The target was D-glycero-alpha-D-manno-heptose 1-phosphate guanylyltransferase from Bacteroidota.

Target sequence: MKECIILAGGLGTRLREVVSDVPKVMAEVAGKPFLSYLLDWCTIQSFDRVILSVGYLSEIIVEWVQSNKYSFEIQFVKEEEPLGTGGAIKLAMNFAKSEKAIIINGDTFFNVDIDRLYTFHSQRGAKISLALKPMVNFDRYGSVLLDQKDRITAFKEKQFCESGLINGGIYLIDKTIFTSASFSEKFSFEKEILEAGISELPIYGNIQDTYFIDIGIPEDYRKANVDFQRFHDL

Starting nanobody, numbered sequentially along its chain: EVQLVESGGGQVETGGSLRLSCQASGSISSIYAIAWFRQRPGKEREFVATILFPDGSITYGSSVKGRFTISRDNAKSTVYLQMNSLKPEDTAVYYCYAAATTPNSWGQGTQVTVSS

Folding the sequences together gives this model.
Amino acid sequence: MKECIILAGGLGTRLREVVSDVPKVMAEVAGKPFLSYLLDWCTIQSFDRVILSVGYLSEIIVEWVQSNKYSFEIQFVKEEEPLGTGGAIKLAMNFAKSEKAIIINGDTFFNVDIDRLYTFHSQRGAKISLALKPMVNFDRYGSVLLDQKDRITAFKEKQFCESGLINGGIYLIDKTIFTSASFSEKFSFEKEILEAGISELPIYGNIQDTYFIDIGIPEDYRKANVDFQRFHDL
Amino acid sequence: EVQLVESGGGQVETGGSLRLSCQASGSISSIYAIAWFRQRPGKEREFVATILFPDGSITYGSSVKGRFTISRDNAKSTVYLQMNSLKPEDTAVYYCYAAATTPNSWGQGTQVTVSS
Repeated sequence: MKECIILAGGLGTRLREVVSDVPKVMAEVAGKPFLSYLLDWCTIQSFDRVILSVGYLSEIIVEWVQSNKYSFEIQFVKEEEPLGTGGAIKLAMNFAKSEKAIIINGDTFFNVDIDRLYTFHSQRGAKISLALKPMVNFDRYGSVLLDQKDRITAFKEKQFCESGLINGGIYLIDKTIFTSASFSEKFSFEKEILEAGISELPIYGNIQDTYFIDIGIPEDYRKANVDFQRFHDL
Repeated sequence: EVQLVESGGGQVETGGSLRLSCQASGSISSIYAIAWFRQRPGKEREFVATILFPDGSITYGSSVKGRFTISRDNAKSTVYLQMNSLKPEDTAVYYCYAAATTPNSWGQGTQVTVSS
């Protein structure tokens, strides 16, 4: 069974300069909410269940999703307060029926081959696998370093890089990472699990050089509005 | 509203080839991805291939990789699935799916039967 958790609870202050007061996943891209592209991707990747982690203005998300039909089961999980990325993932993971689930951020579309990510995860004995995007001439992301077996060895701070690997915002996570340690209700997945666990947990990076767009960045938001109207232009 | 019409299905012997077509009409400028799925007898629908239009990237299901090729002809508003080295396990109804900025669409399906 393939399950996907979509982190749909954030508004993101960077995007508010170009989009009205709605959840980030509901920002309009080419005439549809961005969430629709993520759910279409879930259809293409053949997920069996999708868990939507929702928060502020969740009614907008629920109403829109319920007016549409998808081939997979959809479950909503509401954050009553902002829990951070770690708290949101932990809460949503309680509703997963599988031993592991895919996590995606609500502000990025990254065309990851999910079956390849599952195979990679199993072959490495990973507890966490990140999909990594190769990028050039970037300054908005920290780079991710790997050893020769694709184990993640460092998360670098944001700086200009001529080339490197970035965290693409898609993870495959084993449920057990939340049962083996005590976490507060509110915490950062990136800081308290990825960075803090870098030497202890089997965390691997799977390089996938596919389409990537981050609508949390205004320039990318404008680009996405062009990109998703492309049948004729291709 | 996007409409999809599959064609090119039929019977073929093991080792043979077929080319399926998915012709799109209606609001075709709204389509940003085309995928092929199949449903084998007594099985759930499974992913076969997709082309994502923003960057032209293509993904194949593991059971068909190396044997099937997805391509497009924009002038005809058509996406093709070239199926080579066919096996009895490829016997299925093949569906075209369009992810679009209007409502998503499924075709009616085309039967492929591979005889031993």

All structures and binding effects described here were computed, not measured.

## Candidate 1

P54G/D55N was evaluated for its effect on binding, and the prediction was strongly unfavorable. In the binder's CDR2 loop, Pro54 had rested against target Tyr211, Asp227 and Phe228, while Asp55 hydrogen-bonded to the Tyr211 backbone. The variant could not be placed reliably, leaving its contacts unknown. Glycine may have removed packing surface and loosened the loop. The starting design remained the incumbent.

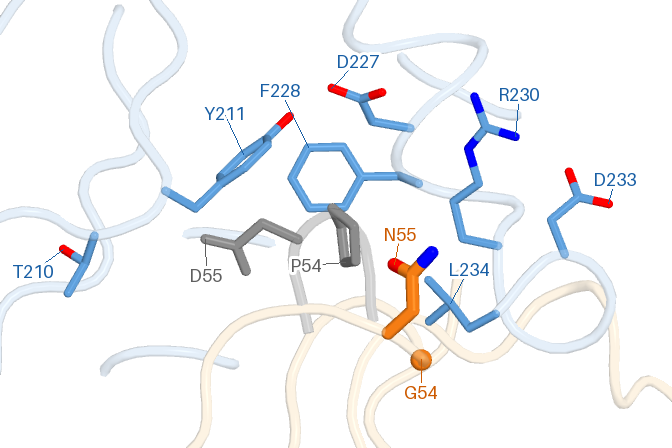
P54G/D55N overlaid on the earlier pose near target Tyr211, Asp227 and Phe228, with old side chains gray, new ones orange and target residues blue. Here and below, any dashes link polar atoms that lie close in one sampled model; some don't hold up in repeat predictions, and the text doesn't count them.

## Candidate 2

For the binder carrying Y32F/D55S, predicted association was heavily disfavored relative to the incumbent. Tyr32 in CDR1 had contacted target Tyr37 and Phe228 and hydrogen-bonded to Asp40. No dependable complex emerged. Phenylalanine keeps the ring but lacks the hydrogen-bonding hydroxyl, a plausible cost, although shortening binder Asp55 could also have mattered.

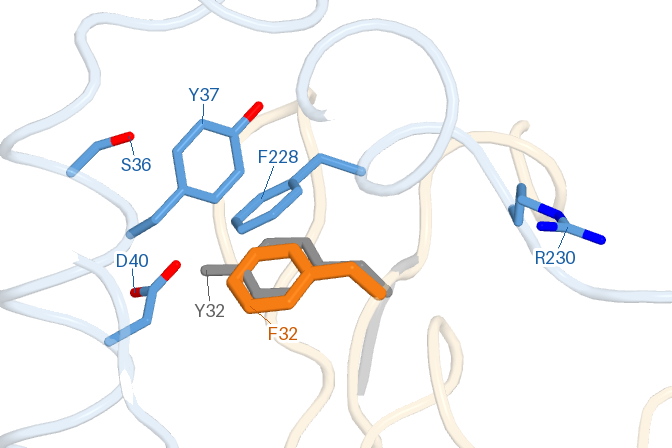
Y32F beside target Tyr37, Asp40 and Phe228.

## Candidate 3

In the Y97M/A99R variant, the modelled interaction was greatly weakened. In CDR3, Tyr97 had lain against target Thr43 and Ile44, and Ala99 against Asp40. Arginine might seem a natural partner for that aspartate, but it needs far more room than alanine. With the variant's placement uncertain, crowding and loss of the tyrosine ring were both possible explanations.

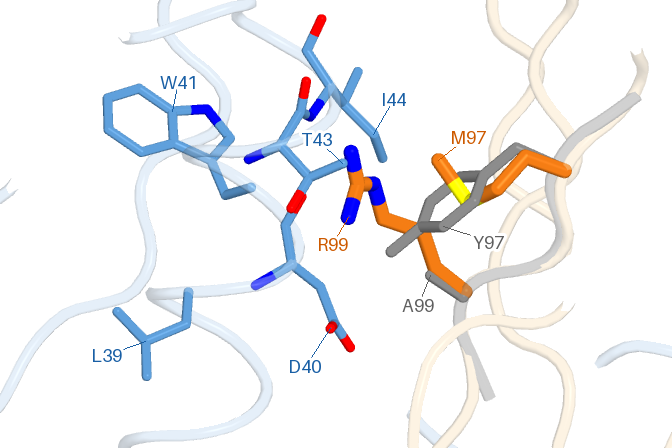
Y97M/A99R overlaid on the earlier pose near target Asp40, Thr43 and Ile44.

## Candidate 4

The I28V/P103G variant was predicted to associate more readily than the incumbent. Val28 in CDR1 touched target Phe231, as isoleucine had, and CDR3 position 103 made no lasting target contact before or after. The contacts therefore did not explain the gain. Both mutations were carried forward in the new incumbent.

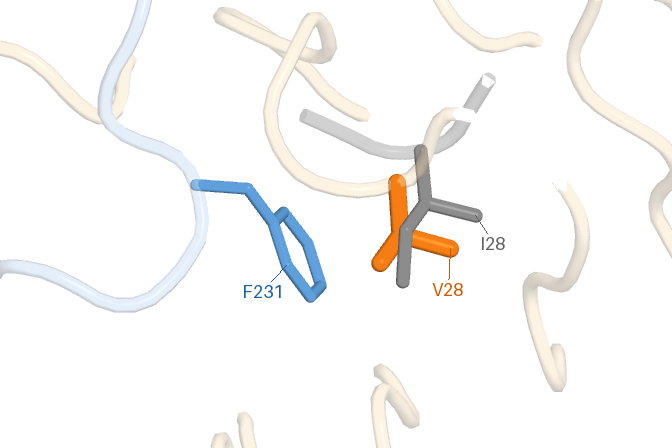
I28V beside target Phe231.

## Candidate 5

Y97N/T101P was classified as sharply reducing predicted affinity. Binder Tyr97 had met target Thr43 and Ile44, while Thr101, also in CDR3, met Ala30 and Tyr37. The new contacts were unresolved. Small, polar asparagine would probably cover the target's isoleucine poorly, and proline could have distorted the loop.

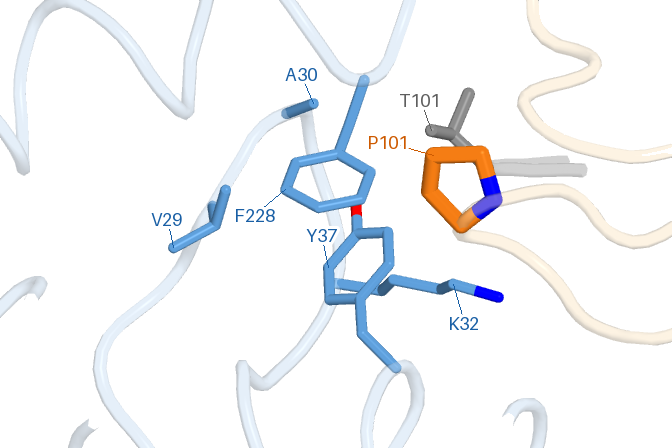
T101P overlaid on the earlier pose near target Ala30 and Tyr37.

## Candidate 6

With L52Q/T101E, interaction with the target was expected to be strongly disfavored. Leu52 in CDR2 had nestled among target Phe109, Asn111 and Tyr211, and binder Thr101 beside target Ala30 and Tyr37. No trustworthy arrangement was found. Both mutations raised polarity near aromatic rings, where shedding water may have been costly.

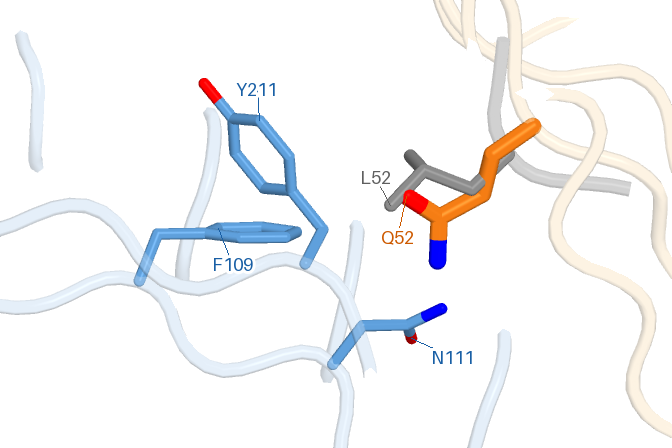
L52Q overlaid on the earlier pose near target Phe109, Asn111 and Tyr211.

## Candidate 7

S29T/F53T/Y97M was assessed for binding, and the computed verdict was highly unfavorable. Ser29 in CDR1 had only grazed target residues 229 to 232, whereas Phe53 in CDR2 leaned on Phe231 and binder Tyr97 on Thr43 and Ile44. The variant had no well-defined position, perhaps because those aromatic binder side chains were gone.

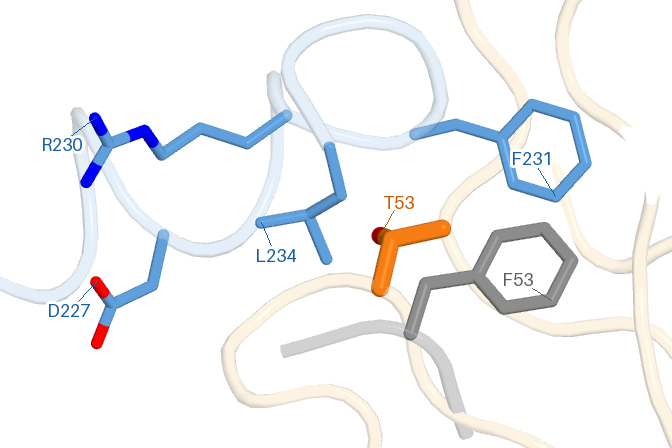
F53T near target Phe231 and Leu234.

## Candidate 8

For the binder carrying P54G/Y97F, modelled association fell far below the incumbent's. Glycine removed the proline ring facing target Tyr211, Asp227 and Phe228, while phenylalanine removed only a hydroxyl near target Thr43 and Ile44. The first was chemically more drastic, but the complex was uncertain and neither mutation was tested alone.

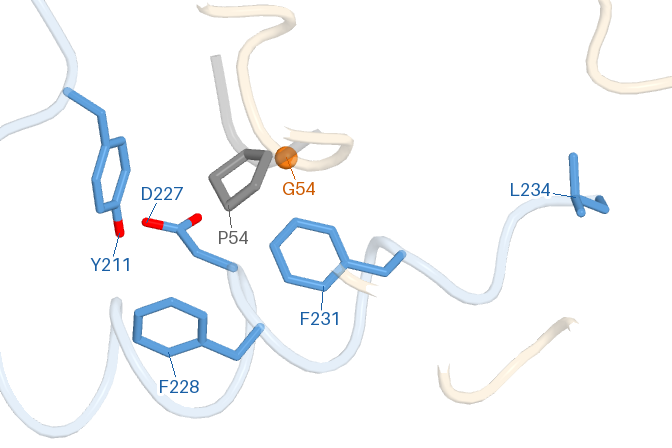
P54G near target Tyr211, Asp227 and Phe228.

## Candidate 9

In the Y32H/D55E/G56M variant, the predicted interaction was much weaker. Histidine may not have reached target Asp40 as tyrosine did, and the longer glutamate may have misaligned the hydrogen bond to target Tyr211. Gly56 in CDR2 had no persistent target contact. No reliable structure was available to check these ideas.

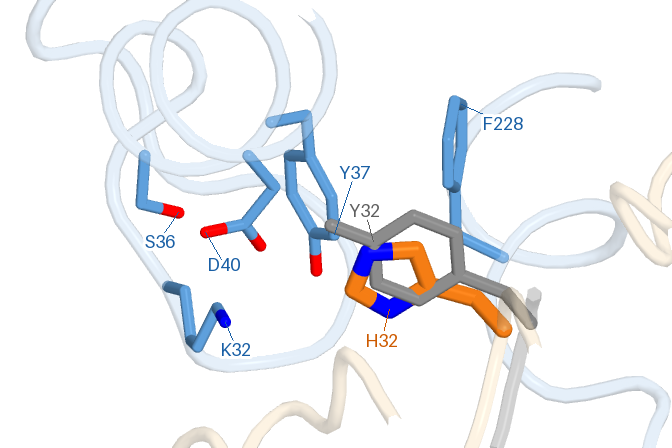
Y32H beside target Tyr37, Asp40 and Phe228.

## Candidate 10

The F53Y/D55V/G56V variant was computed to associate far less readily than the incumbent. Its placement was unclear, but valine's side chain cannot hydrogen-bond to target Tyr211 as binder Asp55 had. A new hydroxyl near target Phe231, or consecutive branched residues straining CDR2, might also have contributed.

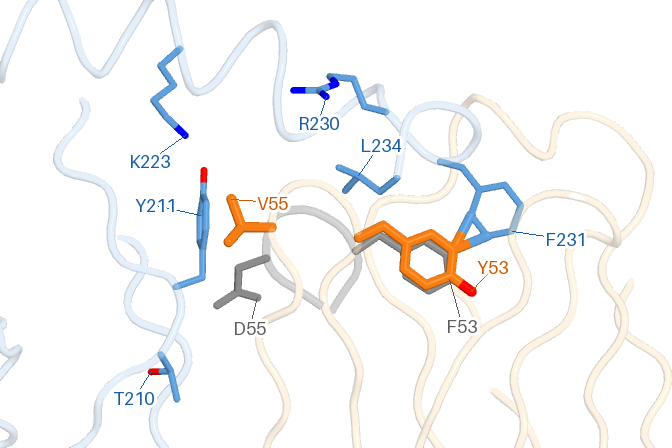
F53Y/D55V near target Tyr211, Phe231 and Leu234.

## Candidate 11

L52M/F53L/P54N was classed as severely affinity-reducing in the predictions. These CDR2 residues had together engaged an aromatic-rich patch including target Phe109, Tyr211, Phe228 and Phe231. No convincing complex formed in the model. Methionine and leucine are still hydrophobic, so shape and loop rigidity may have mattered too.

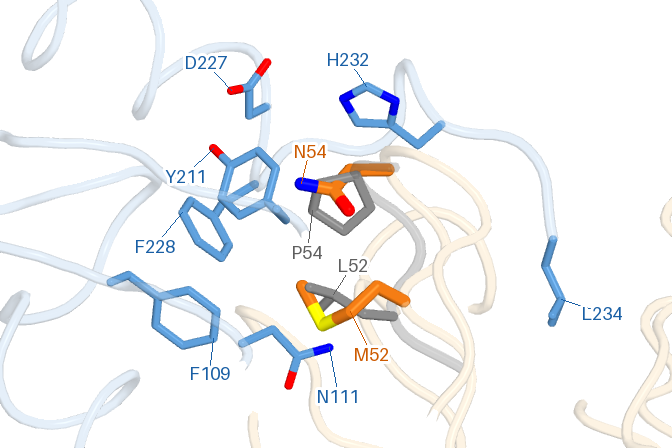
L52M/P54N near target Phe109, Tyr211 and Phe228.

## Candidate 12

With P54I/D55Y/Y97N, interaction was predicted to be heavily disfavored. Bulkier side chains replaced the compact pair beside target Tyr211, while a smaller one replaced the ring against target Thr43 and Ile44. The geometry remained unsettled, but crowding at one site and lost packing at the other were plausible.

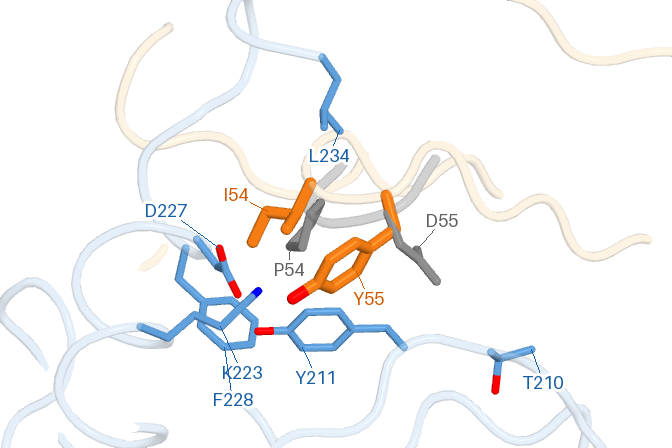
P54I/D55Y overlaid on the earlier pose near target Tyr211, Asp227 and Phe228.

## Candidate 13

V28I/L52F/G56S was evaluated for binding, and the prediction was strongly favorable. Binder Phe52 kept leucine's contacts with target Phe109 and Tyr211 and reached Phe228 instead of Asn111, suggesting that a ring fitted this aromatic cluster better. The restored Ile28 only brushed target Leu234, whereas valine had contacted Phe231, and binder Ser56 made no sustained contact. Binder Ser57 lost its hydrogen bond to target Asn111, and binder Thr59 its contact with Asp113. No mutation could be credited alone, and all three passed into the new incumbent.

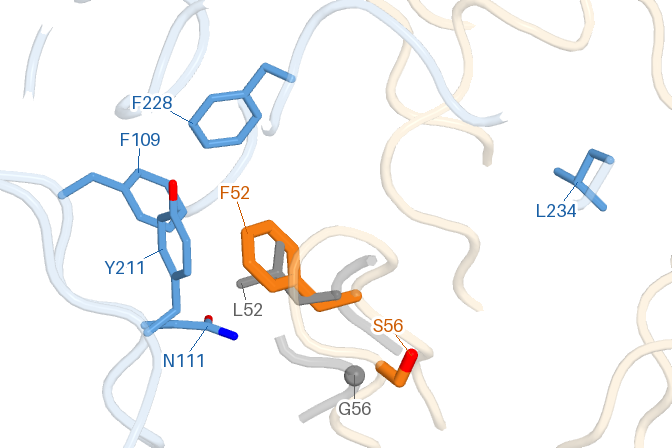
L52F/G56S near target Phe109, Asn111, Tyr211 and Phe228.

## Candidate 14

For the binder carrying Y32L/T50V/T101L, predicted association was greatly disfavored relative to the incumbent. Leu32 could not reproduce tyrosine's hydrogen bond to target Asp40. Framework Thr50 had touched target Ile44, and binder Thr101 now lay against target Tyr37 and Phe228, where leucine might have been too large. The variant's own contacts could not be established, and the incumbent stood.

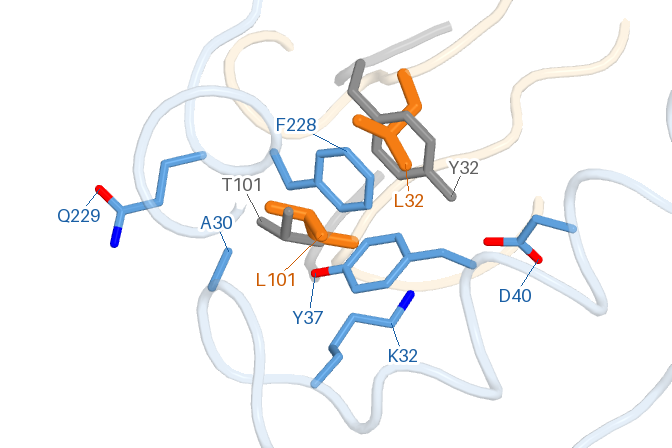
Y32L/T101L near target Tyr37, Asp40 and Phe228.

## What the predictions favored

The best design carried L52F/G56S/P103G and was predicted to bind far better than the starting nanobody.

Final sequence: EVQLVESGGGQVETGGSLRLSCQASGSISSIYAIAWFRQRPGKEREFVATIFFPDSSITYGSSVKGRFTISRDNAKSTVYLQMNSLKPEDTAVYYCYAAATTGNSWGQGTQVTVSS

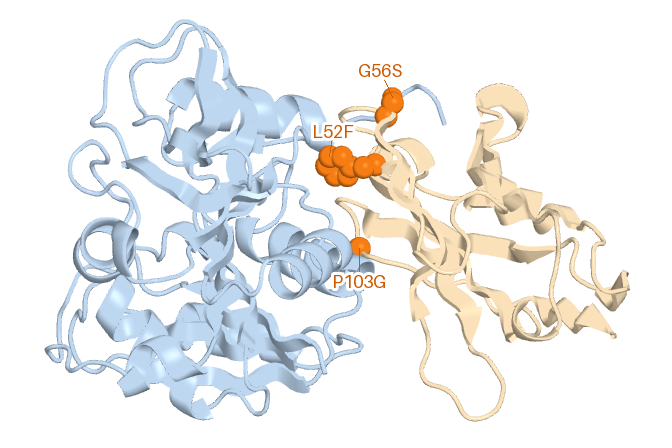
The final complex, with the target pale blue, the binder pale orange and L52F/G56S/P103G as orange spheres.

The predictions favored rings against the target's aromatic surface: binder Phe52 against Phe109, Tyr211 and Phe228, binder Phe53 against Phe231 and Leu234, and binder Pro54 against Tyr211, Asp227 and Phe228. Along the target helix bearing Asp40, they favored hydrogen-bond donors to that acid, supplied by binder Tyr32 and Asn104, with small Ala99 alongside. Binder Phe47, Thr50 and Tyr97 covered target Ile44, compact Thr101 met target Tyr37 and Phe228, and the backbone of binder Ala100 hydrogen-bonded to target Lys32.

Every candidate altering binder Tyr32, Phe53, Pro54, Asp55, Tyr97 or Thr101 fared far worse, although mutations always came in groups and Asp55 was not among the final design's main contacts. With that caution, the predictions favored keeping those residues, placing an aromatic side chain at binder position 52, and avoiding changes that remove rings, loosen the loop at Pro54 or bring polar groups against the target's hydrophobic patches.